The starting design was an 86-residue helical minibinder that lay with its first two helices against its target, an SCP-2 sterol transfer family protein from Actinomycetes.

Target sequence: MTAIDDFFADLERRGHEPMLRRLSATVRWDILDGDRTEHRLVRIDHGDLRVAVSDEPADCVIIAERAVCDDVVSGRTSALAALLRGAAAIDGDFELMVLAQRLFPRTSGGSAGRAVAAAGGPPS

Starting design: MIKEVKEEFEGILEELQEYVDELAEFKDDPVVKELFKNLRKLFEEFEEYEKVDDPEEEEDIMEEMKEGIELFEEDLERLRKKFKKR

Backbone model:
């Protein structure tokens, strides 16, 4: 399964997010998969995006099981909702977690979530 | 019940996603700062709720969380009014 890989590759390919132009920070995702952890660091520099495989310190660290991360990148849930349910944990700057949602697909307002695959398509 | 409160809050968090651009653009605005403050406090209260062993303290935190959700809904409404065109 590579939905998470596709998400981060797409993020790097976009390279810019104008709505985050006032933000310079790092957000790291720690993706738990059994007894191993994948680390994806997103650098935001005045809206410019870089992604790295790195466990260096970040301003905000979001920790979740792989399945939860799949749900987030697919738009079936938000990272904040996952945090509320105890399915994710956060260390660091909470406001960054909120703002980082801009990089993820929107959830479907509690519907089945299959519409997220269409929302990730070209027309937007 | 904590389950019902979390479900209500989760629904509101989904609505919050519609305003992330405004939050990012206007992060220095007092309405935005207030919203972030109330949201952070709510998540801190949820964490505290899970750590507390005293039933009376749990009930107090539950009431604070319900009040916090109401304040957050008011912040969301202020955000909508402030940043809507027209």
């Amino acid at each position: 399964m590579t939905a998470i890989d596709d998400f981060f590759a797409d993020l790097e390919r976009r390279g810019h997010e104008p709505m985050l132009r006032r933000l310079s920070a790092t957000v790291r995702w720690d993706i738990l998969d059994g007894d191993r952890t994948e680390h994806r660091l997103v650098r935001i520099d005045h809206g410019d995006l870089r992604v790295a495989v790195s466990d260096e310190p970040a301003d905000c660290v979001i920790i979740a099981e792989r399945a939860v991360c799949d749900d987030v990148v697919s738009g079936r849930t938000s990272a904040l909702a996952a945090l509320l349910r105890g399915a994710a944990a956060i260390d660091g700057d909470f406001e960054l977690m909120v703002l980082a949602q801009r990089l993820f697909p929107r959830t479907s307002g509690g519907s089945a979530g299959r519409a997220v695959a269409a929302a990730g398509g070209p027309p937007s | 019940m904590i389950k019902e409160v979390k479900e209500e809050f989760e629904g509101i968090l989904e609505e919050l996603q519609e305003y992330v651009d405004e939050l990012a653009e206007f992060k220095d605005d007092p309405v935005v700062k207030e919203l972030f403050k109330n949201l952070r406090k709510l998540f801190e209260e949820f964490e505290e709720y899970e750590k507390v062993d005293d039933p009376e303290e749990e009930e107090d935190i539950m009431e604070e969380m319900k009040e916090g959700i109401e304040l957050f809904e008011e912040d969301l409404e202020r955000l909508r009014k402030k940043f809507k065109k027209r």

The binder's Phe9, Leu13, Phe43 and Phe46 covered a hydrophobic patch around target Leu80 and Leu84, while its Phe36 and Leu39 met the target helix carrying Phe94 and Leu99. Binder Gln17 hydrogen-bonded to target Thr107, and several acidic side chains paired with target arginines.

All structures here were modelled, so every effect on binding is a prediction rather than a measurement. Each trial edited the best binder so far, which we will call the reference.

## Trial 1

We begin with p.Glu10Ser + p.Glu18Gln + p.Ala24Leu + p.Leu39Tyr, whose predicted binding was far weaker than the reference's. No reliable pose emerged, so only the old contacts can guide us. The edits removed the charges that paired with target Arg85 and Arg106, and put a larger ring where binder Leu39 had met target Phe94. Any of these may have mattered.

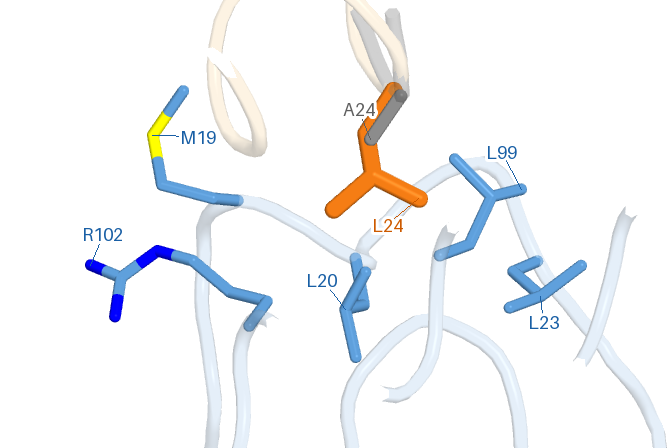
Here p.Ala24Leu is laid onto the earlier pose near target Met19, Leu20 and Leu99, with the old side chain gray, the new one orange and the target blue. Only one of the repeated predictions is pictured each time, with dashes for its possible hydrogen bonds; the description keeps to bonds found in a majority of the models.

## Trial 2

For p.Val20Arg + p.Ala24Leu + p.Phe36Leu + p.Glu50Arg, the computed effect on binding was favorable, and this became the reference. The pose shifted. Where alanine had only grazed the target, binder Leu24 now nestled among target Met19, Leu20, Leu99 and Arg102, plausibly filling a hydrophobic gap. Binder Leu36 kept most of the old ring's contacts.

Arginine can donate hydrogen bonds to exposed backbone carbonyls, and both new ones found target backbone. Binder Arg20 reached target Phe104 despite the like charge of nearby Arg102, and binder Arg50 reached target Leu83 and Leu84, which the glutamate had not engaged. No single edit can claim the gain.

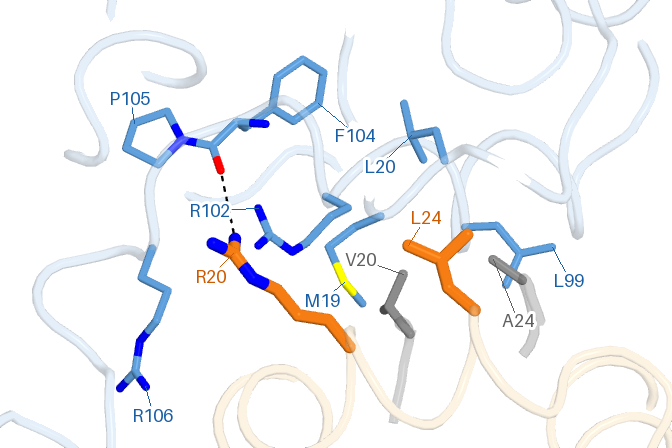
The edits p.Val20Arg + p.Ala24Leu are shown with target Met19, Leu99, Arg102 and Phe104.

## Trial 3

The edits p.Lys6Ala + p.Glu14Arg + p.Asp21Glu + p.Leu39Gln made the binder bind far worse in the prediction, with no dependable pose. Binder Glu14 had hydrogen-bonded to target Thr107, and binder Asp21 had paired with target Arg102. A polar glutamine at position 39 also seemed a poor partner for target Phe94.

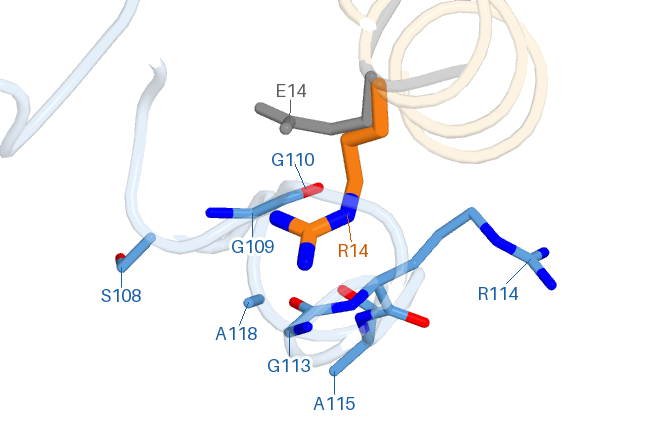
The edit p.Glu14Arg is laid onto the earlier pose beside target Ser108, Gly109 and Arg114.

## Trial 4

With p.Gln17Asn + p.Arg40Lys + p.Phe43Tyr, modelled binding was diminished. Binder Gln17 had bonded to both the backbone and side chain of target Thr107. Asparagine, one carbon shorter, only brushed that residue, and binder Glu14 lost its bond there too. Binder Lys40 still met target Phe94, while binder Tyr43 exchanged target Leu80 and Leu84 for Ile90. The lost hydrogen bonds were a plausible cost.

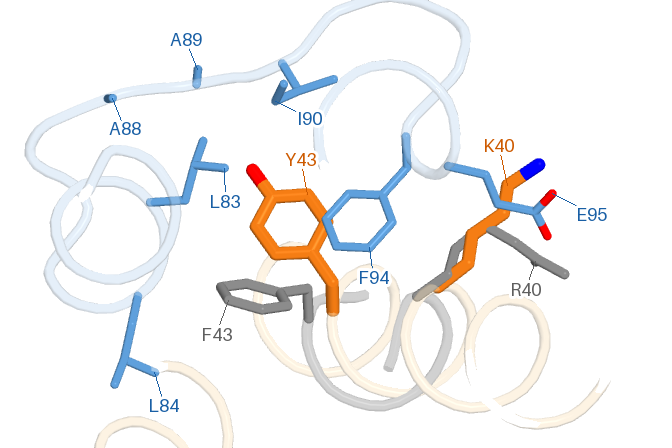
The edits p.Phe43Tyr + p.Arg40Lys appear with target Leu83, Ile90 and Phe94.

## Trial 5

When the binder took on p.Phe9Trp + p.Leu23Arg + p.Asp28Tyr + p.Phe46Lys, the result was a large predicted loss of binding and no credible pose. Both phenylalanines had rested against target Leu84, and one became bulkier while the other became charged. The acid that paired with target Arg22 also disappeared, leaving several possible causes.

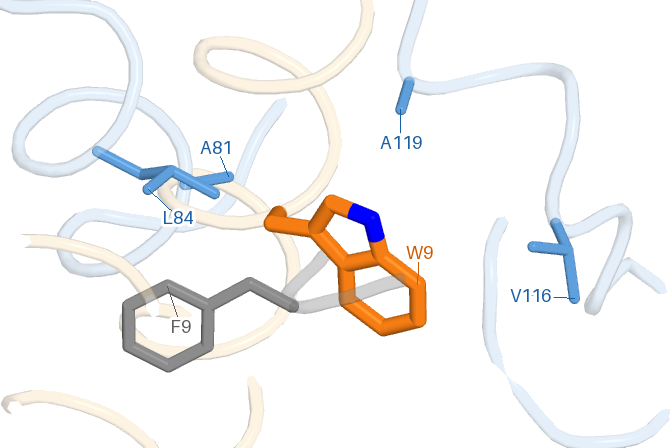
The edit p.Phe9Trp is laid onto the earlier pose near target Ala81 and Leu84.

## Trial 6

The effect of p.Lys6Leu + p.Glu10Asp + p.Phe43Tyr was improved target engagement in the model, giving a new reference. Binder Tyr43 again traded target Leu80 for Ile90, but this time held Leu84 along with Leu83 and Phe94. Binder Leu6 made only glancing contact and Asp10 nothing steady. Elsewhere, binder Leu13 gained target Ala81 and Leu84, so better seating of the first helix may have contributed.

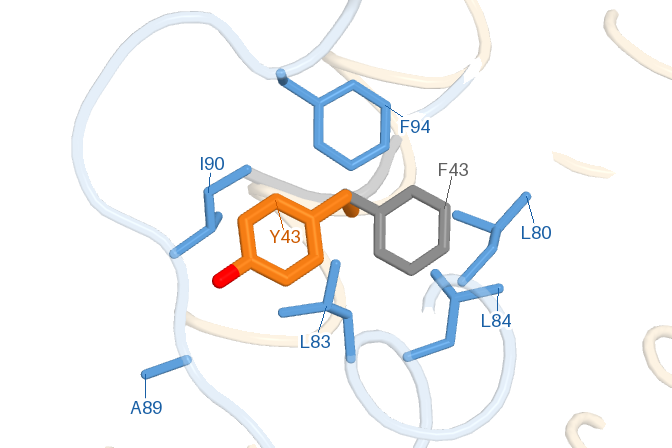
The edit p.Phe43Tyr is shown among target Leu83, Leu84, Ile90 and Phe94.

## Trial 7

Next came p.Leu16Val + p.Gln17Asn + p.Arg40Lys, whose computed binding was weaker than the reference's. Binder Asn17 bonded to target Gln101 and Arg106 but let go of Thr107, and binder Glu18 lost its salt bridge to target Arg106. Binder Val16 gave up a faint touch on target Leu80, while Lys40 kept target Phe94. New hydrogen bonds apparently did not make up for the old ones.

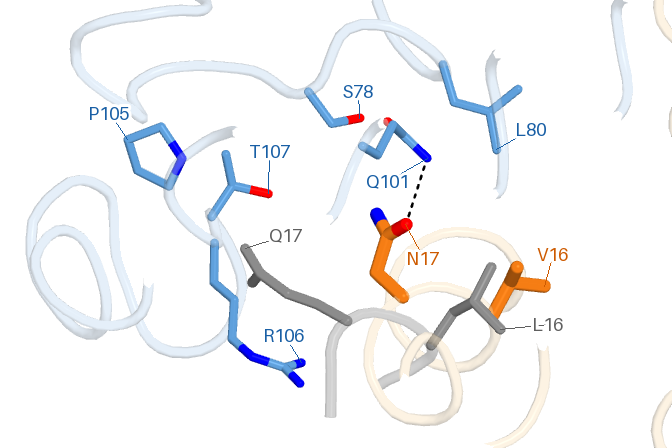
The edits p.Gln17Asn + p.Leu16Val appear with target Leu80, Gln101, Arg106 and Thr107.

## Trial 8

For p.Lys3Pro + p.Glu14Asp + p.Met65Ile, the predicted effect was roughly neutral, and the reference stayed. Binder positions 3 and 65 had no steady target contact before or after. The shorter Asp14 lost the hydrogen bond to target Thr107, which suggests that this particular bond was dispensable.

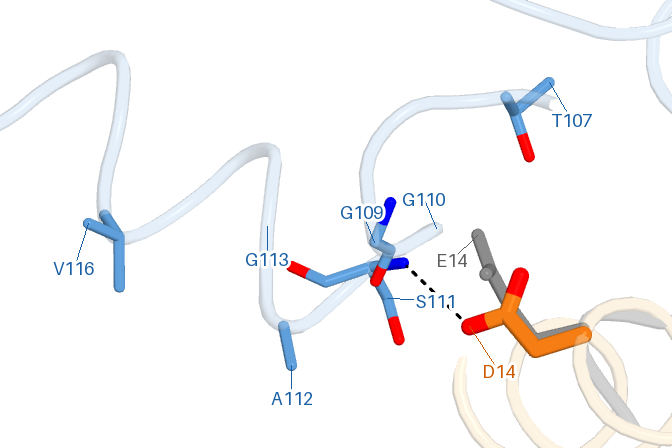
The edit p.Glu14Asp is shown beside target Thr107, Gly110 and Ala112.

## Trial 9

The edits p.Asp10Leu + p.Gln17Asn + p.Arg86Asn made the binder bind far worse in the model. Binder Leu10 gained hydrophobic contact with target Ala81 and Leu84, but binder Asn17 made none of glutamine's hydrogen bonds, and binder Tyr43 slipped off target Leu84. Position 86 stayed clear of the interface. The losses seemed to outweigh the added packing.

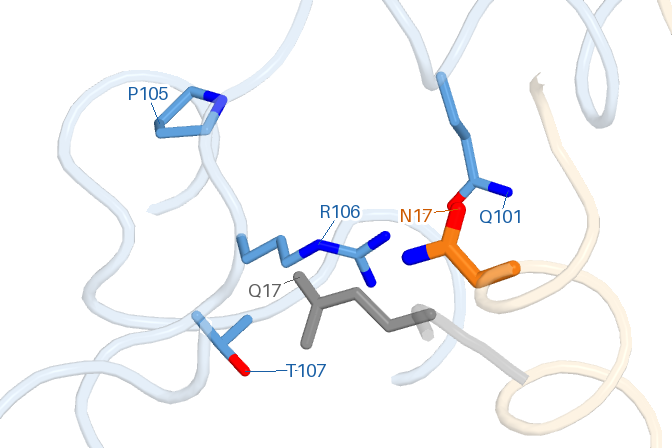
The edit p.Gln17Asn appears with target Gln101, Arg106 and Thr107.

## Trial 10

With p.Leu6Phe + p.Glu14Gln + p.Leu16Val + p.Glu18Met, predicted binding was diminished. Binder Phe6 settled against target Leu84, and Val16 stayed peripheral. However, binder Met18 could not replace the salt bridge to target Arg106, and binder Gln14 made no lasting contact. Even the unedited Gln17 lost its bond to the backbone of target Thr107, so this polar edge probably loosened.

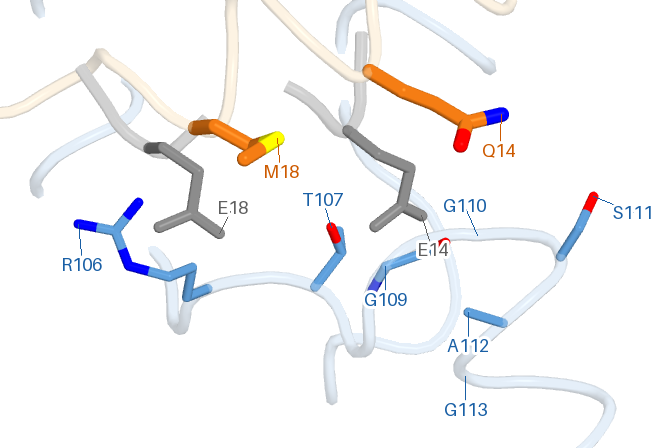
The edits p.Glu14Gln + p.Glu18Met are shown near target Arg106, Thr107 and Ala112.

## Trial 11

Taking on p.Leu6Ile + p.Glu14Phe + p.Gln17Trp + p.Glu25Trp brought a large computed loss of binding. Binder Trp17 merely skimmed the target loop around Arg106, and Ile6 and Phe14 found no steady partner. Binder Trp25 reached target Met19 but gave up the salt bridge to Arg21. Aromatic bulk seemed a poor substitute for these polar contacts.

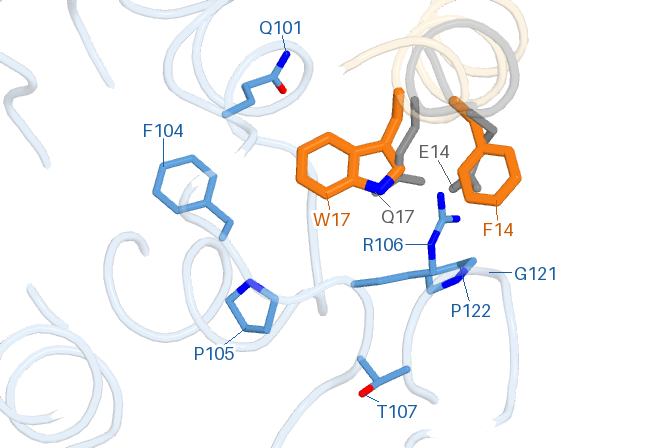
The edits p.Gln17Trp + p.Glu14Phe appear with target Pro105, Arg106 and Thr107.

## Trial 12

The effect of p.Ile2Tyr + p.Asp10Leu + p.Arg40Lys was improved predicted engagement, and this became the reference. Unlike the aspartate, binder Leu10 lay against target Ala81, Leu84 and Arg85, and binder Leu6 closed onto Leu84 too. Binder Tyr2 only brushed that leucine, and Lys40 kept target Phe94. Wider hydrophobic coverage was the likeliest benefit. Notice that Leu10 had fared badly in trial 9, alongside Asn17, whereas here Gln17 remained.

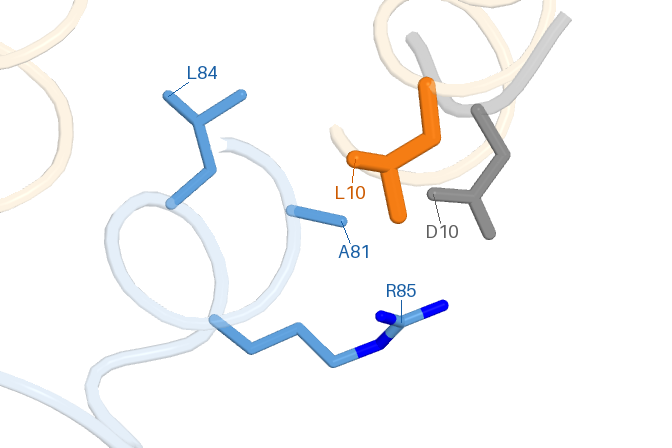
The edit p.Asp10Leu is shown against target Ala81, Leu84 and Arg85.

## Trial 13

We turn to p.Glu14Thr + p.Arg20Trp + p.Leu24Asp + p.Lys37His, whose modelled binding was weaker than the reference's. Binder Trp20 kept contact but lost arginine's hydrogen bonds to the backbone of target Gln101, Arg102 and Phe104. Binder Asp24 left leucine's largely hydrophobic niche for target Arg22. Either could explain the drop, while Thr14 and His37 hardly met the target.

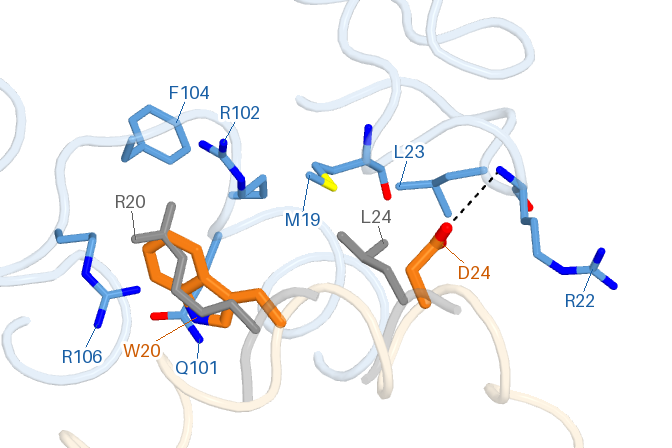
The edits p.Arg20Trp + p.Leu24Asp appear with target Met19, Arg22, Arg102 and Phe104.

## Trial 14

For p.Leu24Met + p.Leu39Tyr + p.Arg50Val, the computed effect was strongly unfavorable. The binder adopted a different pose, in which Met24 had no steady contact and Tyr39 met target Ala115 instead of Leu80, Phe94 and Val98. Valine's side chain could not reproduce binder Arg50's bonds to target backbone. With three anchors changed together, the cause could not be isolated.

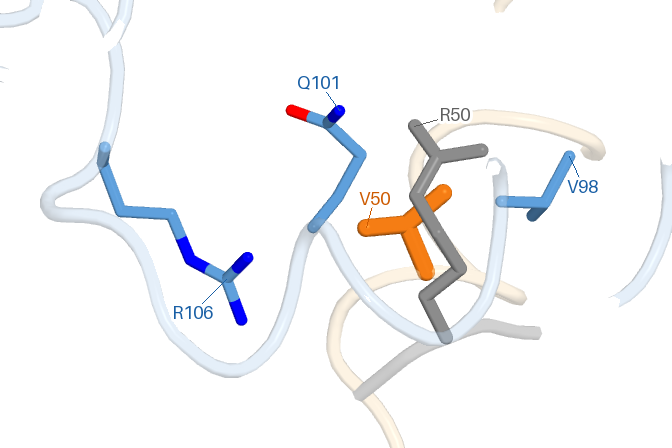
The edit p.Arg50Val is shown near target Val98, Gln101 and Arg106, with the old binder laid onto the new pose.

## Trial 15

The edits p.Leu13Ala + p.Gln17Asn + p.Lys81Glu made the binder bind worse in the prediction. Binder Ala13 still reached target Leu80, and binder position 81 remained out of contact. Binder Asn17 bonded to target Thr107 but missed its backbone, and binder Leu6 and Phe46 both left target Leu84. The shorter side chains may have altered how the helices sat.

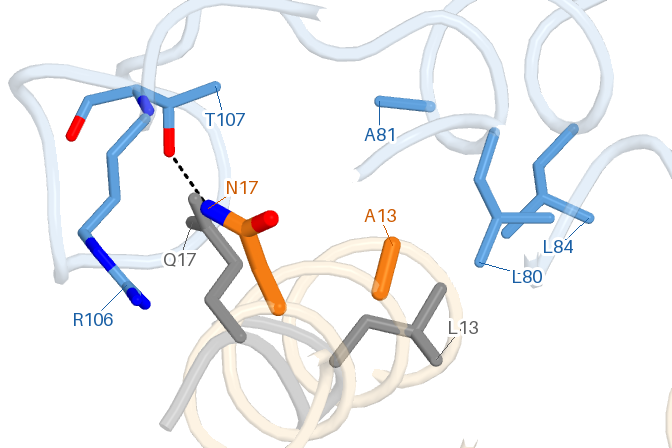
The edits p.Gln17Asn + p.Leu13Ala appear with target Leu80, Ala81 and Thr107.

## Trial 16

With p.Glu14Asp + p.Gln17Asn + p.Glu48Lys, computed binding was diminished. Binder Asp14 found a salt bridge to target Arg114, but neither it nor Asn17 bonded to target Thr107. Position 48 made no steady contact. Since Asp14 had been tolerated in trial 8, suspicion fell mainly on Asn17.

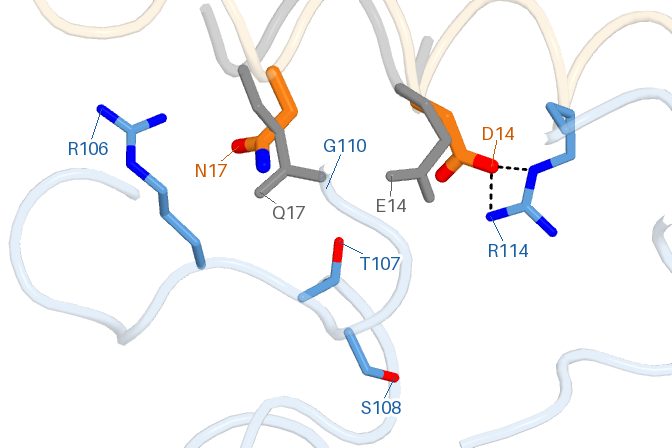
The edits p.Glu14Asp + p.Gln17Asn are shown with target Arg106, Thr107 and Arg114.

## Trial 17

When the binder took on p.Tyr2Glu + p.Leu10Phe + p.Asp21Leu + p.Leu39Phe, the result was a large predicted loss of binding, without a trustworthy pose. Binder Leu21 could not form the salt bridge to target Arg102, and phenylalanines may have crowded the sites that binder Leu10 and Leu39 had fitted.

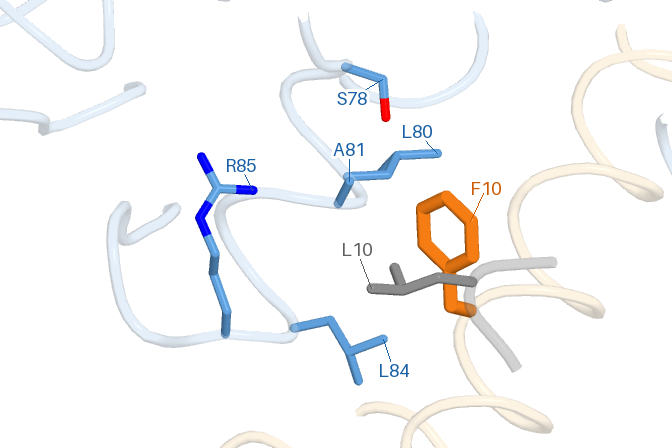
The edit p.Leu10Phe is laid out beside target Ala81, Leu84 and Arg85.

## What the target wanted

The best design came from trial 12 and carried the edits of trials 2, 6 and 12. Its predicted binding was far better than the start's, with a confidently modelled interface.

Final design: MYKEVLEEFLGILEELQEYRDELLEFKDDPVVKELLKNLKKLYEEFEEYRKVDDPEEEEDIMEEMKEGIELFEEDLERLRKKFKKR

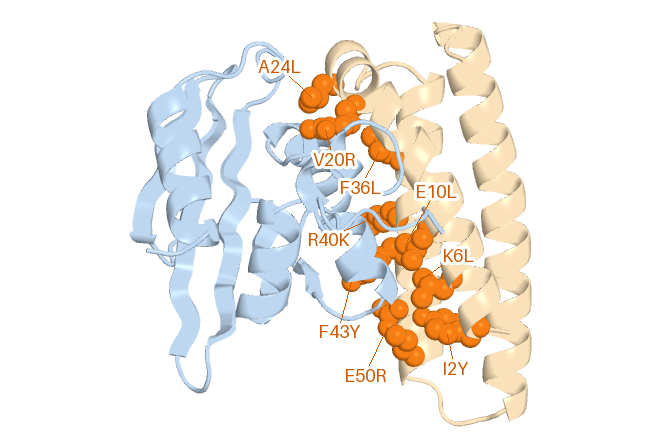
The final complex shows the target in pale blue, the binder in pale orange and the side chains that differ from the start as orange spheres.

Because edits always came in groups, the lessons are inferences. The predictions favored broad hydrophobic coverage of target Leu80 and Leu84, supplied by binder Leu6, Phe9, Leu10, Leu13, Tyr43 and Phe46. They also favored leucines at binder position 24, against target Met19 and Leu99, and position 39, against target Phe94.

Around that core, they favored polar side chains with the right reach. Binder Gln17 held target Thr107, Arg20 and Arg50 bonded to target backbone, and Asp21, Glu25 and Asp28 paired with target Arg102, Arg21 and Arg22.

The predictions argued against shortening or enlarging binder Gln17, putting a ring or a polar group in place of Leu39, and replacing Asp21. Every variant that did so was computed to bind worse, even when it gained contacts elsewhere.